# Nanobody variants against a halobacterial PIN domain protein

A lone tyrosine stood out in the binding site, on one of several helices beside a loop rich in charged residues. The target was a predicted nucleic acid-binding protein from Halobacteria containing a PIN domain, and the binder was a 121-residue nanobody.

Target sequence: MSQNDWQESRPLVIDTNTALSGLIGGATRKLIVDLERDLRYPEPSFEEIRRNRGVIQERAGLSATAIDELIDRLFKNITLVPEADVLLQYRTAAEATSSHPDADQERQFEGRDEDDVVFLAAAIATGGDIWSDDKVFGHQDYASWFRTEDVIQHGGVEL

Starting binder: EVQLVESGGGVVQPGGSLRLSCAASGFIFGLSRMSWVRQAPGKGPEWVSAISSAGDKTYYADSVKGRFTISRDNSKNTLYLQMNSLRPEDTALYYCAKDSRFFGMRILDISSQGTLVTVSS

Modelled complex:
Amino acid sequence: MSQNDWQESRPLVIDTNTALSGLIGGATRKLIVDLERDLRYPEPSFEEIRRNRGVIQERAGLSATAIDELIDRLFKNITLVPEADVLLQYRTAAEATSSHPDADQERQFEGRDEDDVVFLAAAIATGGDIWSDDKVFGHQDYASWFRTEDVIQHGGVEL
Amino acid sequence: EVQLVESGGGVVQPGGSLRLSCAASGFIFGLSRMSWVRQAPGKGPEWVSAISSAGDKTYYADSVKGRFTISRDNSKNTLYLQMNSLRPEDTALYYCAKDSRFFGMRILDISSQGTLVTVSS
Repeated sequence: MSQNDWQESRPLVIDTNTALSGLIGGATRKLIVDLERDLRYPEPSFEEIRRNRGVIQERAGLSATAIDELIDRLFKNITLVPEADVLLQYRTAAEATSSHPDADQERQFEGRDEDDVVFLAAAIATGGDIWSDDKVFGHQDYASWFRTEDVIQHGGVEL
Repeated sequence: EVQLVESGGGVVQPGGSLRLSCAASGFIFGLSRMSWVRQAPGKGPEWVSAISSAGDKTYYADSVKGRFTISRDNSKNTLYLQMNSLRPEDTALYYCAKDSRFFGMRILDISSQGTLVTVSS
């Protein structure tokens, strides 16, 4: 656990589940809006949010207009990491997040860790850290990894 | 807009081989996991194979394992499926798909066209 590495001057890359939790609401939304740290999100992943906003709309129970407004408001607090910067670090990130040796033996391992490569690539590109509740980020040394409970503990936001 | 164009289908005898291609555009191919899905006449879609974004991990349905090989060329934005030892039950319309995980769900973006593979004597 990277408890002693909270450094407010470093960018903090959020993953898709964190962004989606902020869109639904609750504590995660307040953290994203109020946190004083430089929040980042990969541009390719933002394009995926926009492509799949219908899924978000159904899960959140919101109209098409409401979800578009919510995405716009939430992402005012987040700086996108350009696609080119992510691509430059992608191979390094992929190697750092390589699957377990047994990954090819089980169909339940198919593709699950690959979605996280983009977030580590963005963290490497920005010299930042990662905010994610996915334990995969605990198995690499490029970036400090903070779960939502860590962000609550260290972030200075009144919930 | 995701655009996927399949080719390489045809009529082949049992035991024969075919190589399918899929030209991709409208998204970042090299960052995307890709899959092949097939649909036999009168049946629902069946997932066939998947490949990681970097091409270093491949996955196969049990019905095709050992006979089919998925591959990709990220410099050409192209996905491939080498199909060997074809059987009549492999007869289907084959689609390539952009394969993403979103909110814990797997989402496949596929085209409406596909490429037809017919295996008959």

All structures and outcomes came from computational prediction, not measurement. Each variant was compared with the parent, the best design up to that point. Numbering ran sequentially along each chain rather than by an antibody scheme.

## S53A

Binder S53 lay against target Y90 and hydrogen-bonded to it. In the predictions, S53A appeared to boost binding, and it was carried forward. A53 still touched Y90, now also met target E114, and formed a backbone hydrogen bond with it. Binder F103 gained contact with target I56. The hydroxyl seemed dispensable, and a methyl group perhaps fitted more snugly.

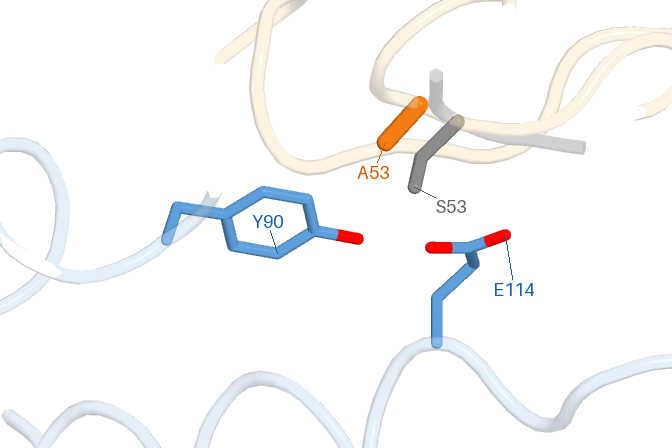
S53A with target Y90 and E114, showing the old side chain in gray, the new in orange and target residues in blue. These views use one predicted model apiece and draw its polar contacts as dashes; some don't hold up in repeat predictions, and the text doesn't count them.

## S52N

Binder S52 hydrogen-bonded to target R112. After S52N, the predicted affinity was lower, and the parent was retained. The variant could not be placed reliably, so crowding by the larger amide remained a guess.

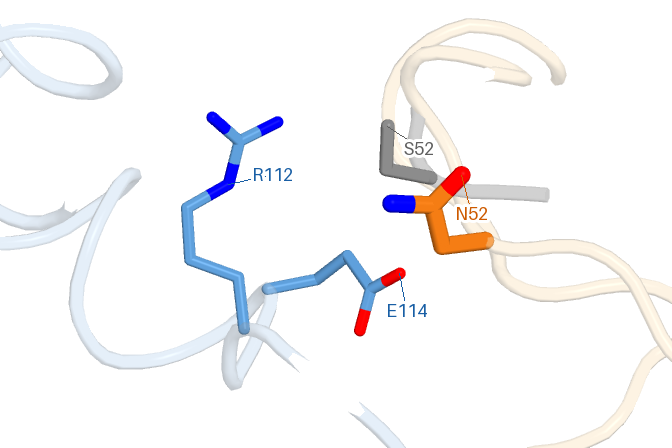
S52N with target R112 and E114.

## A53H

Binder A53 rested against target Y90 and E114. For A53H, the computed binding verdict was strongly unfavorable, and alanine stayed. No dependable complex emerged, but an imidazole ring probably needed more room than this spot offered.

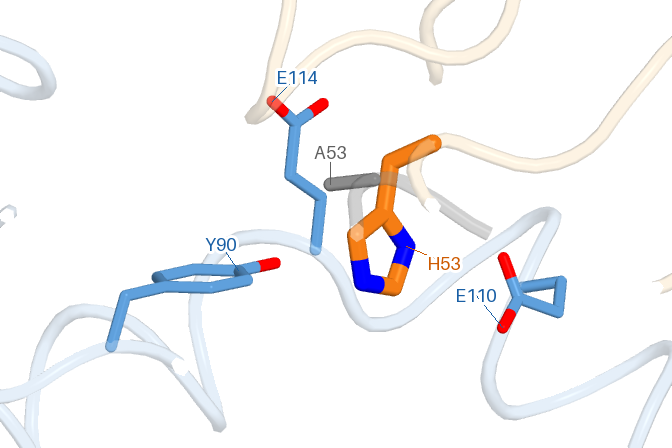
A53H with target Y90, E110 and E114.

## K98A

Binder K98 formed a salt bridge with target E48, close to the like charge of target R51. With K98A, modelled association was heavily disfavored relative to the parent, which was kept. The new geometry was uncertain, though losing the bridge plausibly outweighed any relief from repulsion.

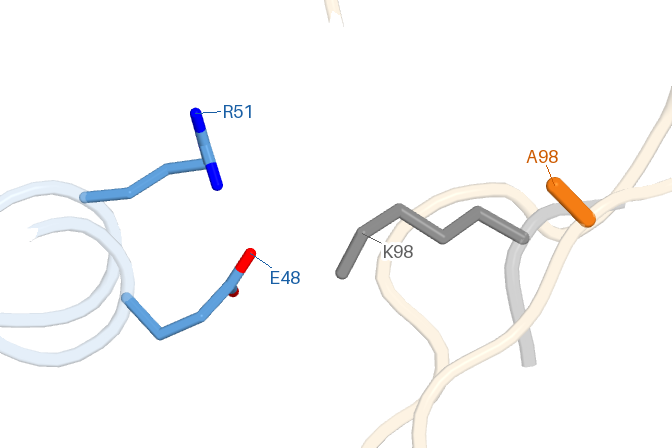
K98A with target E48 and R51.

## F27H

Binder F27 only grazed target R51. As modelled, F27H appeared to compromise binding severely, and it was dropped. The variant had no reliable placement, and so faint a contact did not explain the loss. F27 may have supported the binder's own loop.

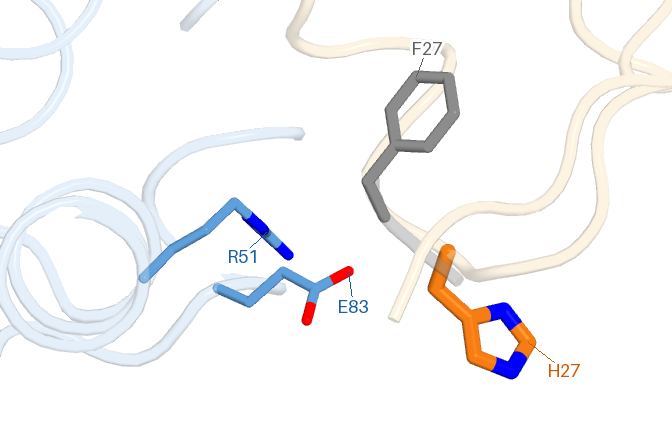
F27H laid onto the parent's pose, with target R51 and E83.

## K98H

Binder K98 paired with E48 on a target helix. After K98H, the expected affinity was far lower, so lysine remained. The new contacts could not be assigned with confidence. Histidine, shorter and mostly uncharged, presumably failed as alanine had to sustain the salt bridge.

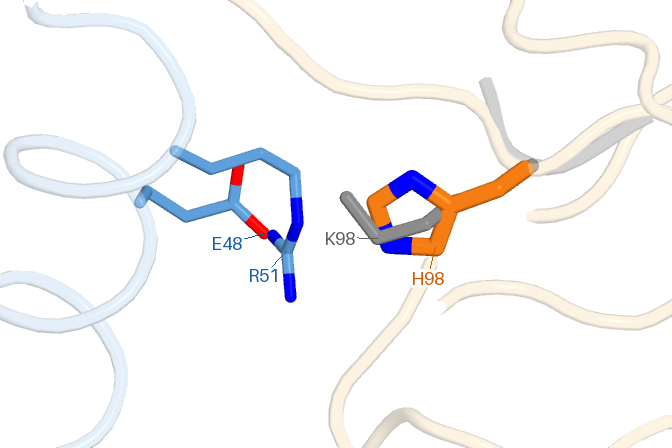
K98H with target E48 and R51.

## R101K

Binder R101 brushed target D113 and D115. The predicted binding verdict on R101K was neutral, and arginine was retained. K101 lightly touched the same residues and target E110. Either positive side chain seemed adequate beside this acidic stretch.

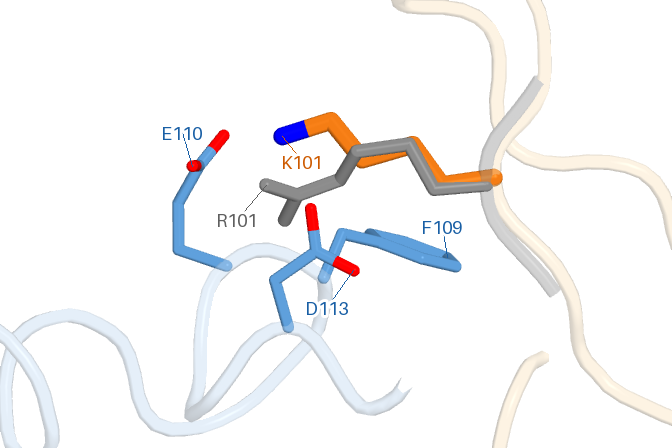
R101K with target F109, E110 and D113.

## K57R

Binder K57 made marginal contact with target S98, D104 and R112. For the binder carrying K57R, computed association was on par with the parent, which stayed. R57 sat near target R112, so the replacement probably left the electrostatics much as they were.

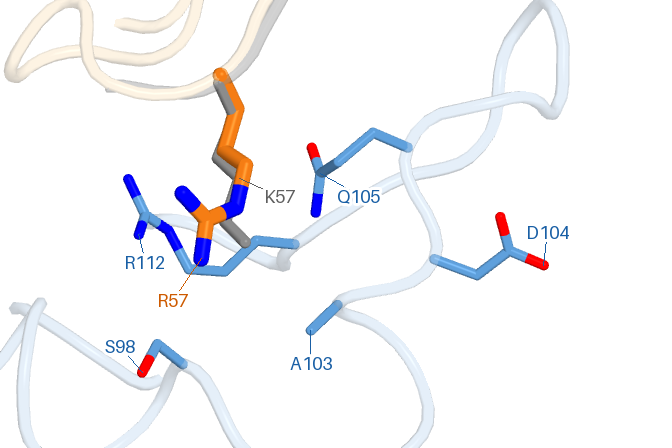
K57R with target S98, A103, D104, Q105 and R112.

## F103H

Binder F103 pressed against target L20, V55, I56 and R59. In the calculations, F103H appeared to weaken binding, and it was set aside. H103 hydrogen-bonded to target N17 and kept L20 and R59, but left V55 and I56. Binder F102 also lost V55. The polar bond apparently did not repay the reduced coverage of this hydrophobic patch.

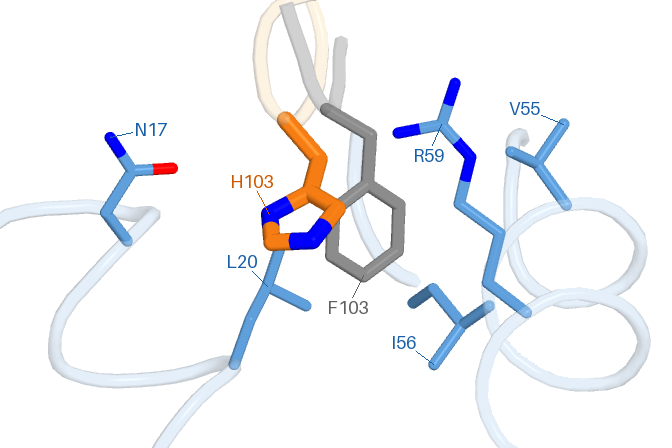
F103H with target N17, L20, V55, I56 and R59.

## Y59R

Binder Y59 leaned on target G111. After Y59R, the modelled affinity was lower, and tyrosine was kept. The new arginine formed a salt bridge with target E106 and touched F109, while binder F103 gained a backbone hydrogen bond to target R59. However, binder V2, W47 and F102 lost contact with target R51, F109 and L20, respectively. The new bridge may have come at the expense of the wider fit.

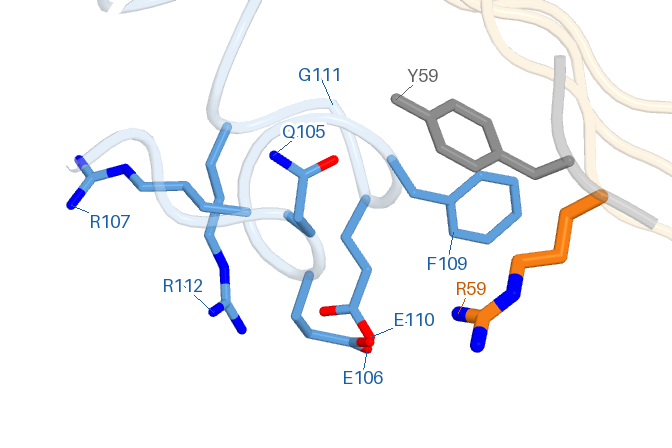
Y59R with target residues including E106, F109 and G111.

## S52E

The hydroxyl of binder S52 engaged target R112. For S52E, the predicted binding verdict was unfavorable, and serine stayed. E52 lay against R112, formed a salt bridge with it and hydrogen-bonded to its backbone, but also approached the negative target E114. Binder R106 gained a bridge to E114, binder K57 neared R112, and binder F102 lost target L20. Repulsion may have contributed, although the earlier asparagine result suggested that size also mattered.

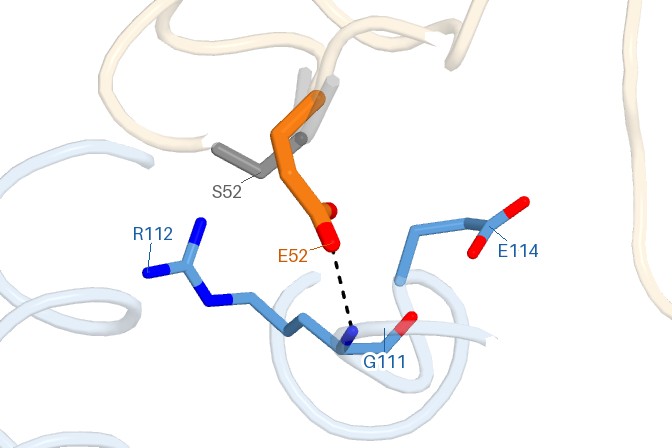
S52E with target G111, R112 and E114.

## A54L

Binder A54 touched target Y90. With A54L, predicted association was favored over the parent, and this variant took its place. L54 reached both Y90 and R91, probably covering more of that target helix. Binder R33 gained a hydrogen bond to the backbone of target Q108, and binder R101 replaced W47 against target F109.

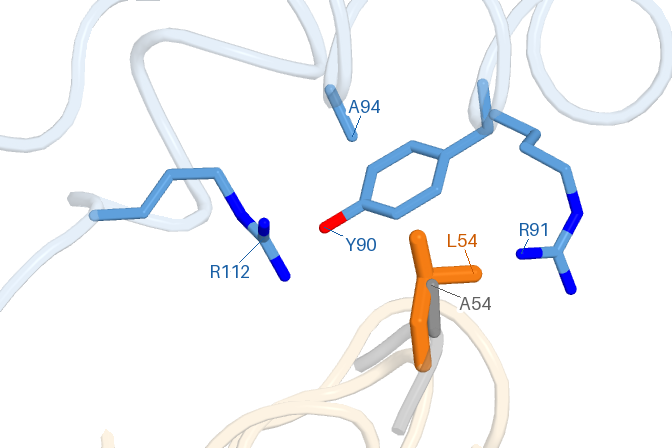
A54L with target Y90, R91, A94 and R112.

## I28S+F103I

Binder I28 contacted target P44 and E83. Binder F103 lay against target L20, I24, V55 and R59, with a backbone hydrogen bond to the last. As computed, I28S+F103I appeared to strengthen binding, and both replacements were carried forward.

S28 hydrogen-bonded to E83, while I103 kept only L20. Binder L31 gained target V86, and binder R33 moved its hydrogen bond to the backbone of target F109. Binder W47 regained F109, whereas binder R101 lost both that contact and a salt bridge to target D113. Serine plausibly suited the carboxylate while isoleucine preserved hydrophobic character, but neither could be credited alone.

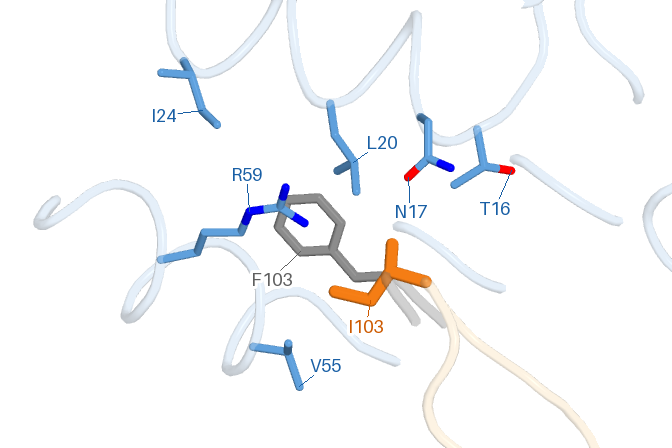
F103I with target T16, N17, L20, I24, V55 and R59.

## Y59N

In this parent, binder Y59 lay along target R107, Q108 and F109. After Y59N, the predicted affinity was about the same, and the parent stood. N59 kept F109, which binder K57 now touched and W47 no longer did. The aromatic ring therefore seemed unnecessary here.

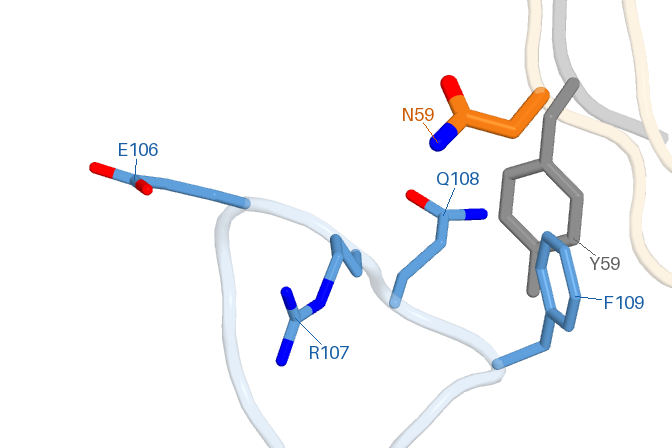
Y59N with target E106, R107, Q108 and F109.

## K57E

Binder K57 sat near target R112, both positively charged. The modelled binding verdict on K57E was favorable, and the replacement was kept. E57 formed a salt bridge with R112, and binder R101 recovered its bridge to target D113. Turning repulsion into attraction was the likely cause, consistent with arginine having made no clear difference.

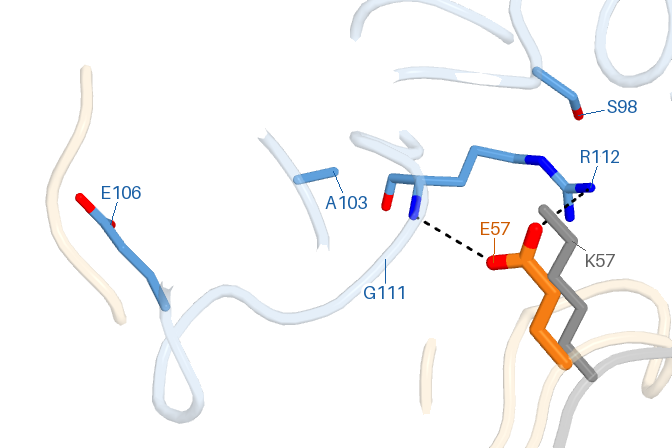
K57E with target S98, A103, E106, G111 and R112.

## I28S+S53A+A54L+K57E+F103I

The best design carried these five replacements. It ranked far above the start, and its interface was predicted with confidence.

Final binder: EVQLVESGGGVVQPGGSLRLSCAASGFSFGLSRMSWVRQAPGKGPEWVSAISALGDETYYADSVKGRFTISRDNSKNTLYLQMNSLRPEDTALYYCAKDSRFIGMRILDISSQGTLVTVSS

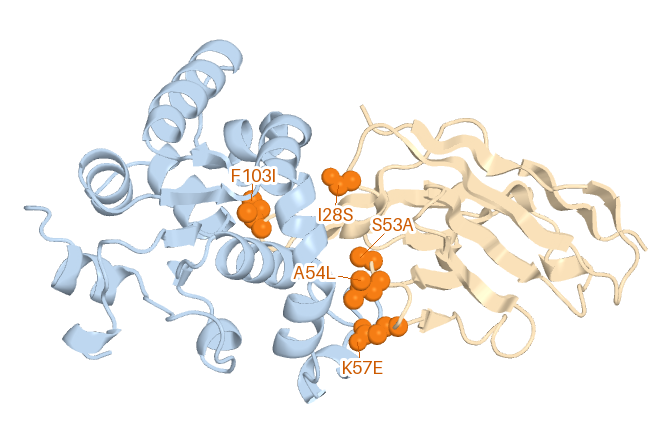
The final complex, with the target in pale blue, the binder in pale orange and side chains differing from the start as orange spheres.

## What the predictions favored

Around target Y90, the predictions favored nonpolar binder side chains: a small alanine at 53 and a larger leucine at 54, accompanied by L31. At the patch around target L20 and V55, binder F102 made broad contact, and phenylalanine or isoleucine suited position 103. They also favored complementary charges, with binder K98 facing target E48 and binder E57 joining D56 opposite target R112. Position 101 accepted either lysine or arginine, and serine at 28 could pair with target E83, though it was never tested alone.

The changes to avoid in the binder were larger side chains at 52 or 53, loss of the lysine at 98, histidine at 27 or 103, and arginine at 59. A new salt bridge or hydrogen bond was not enough by itself, since several variants gained one, gave up hydrophobic contacts and were predicted to bind less well.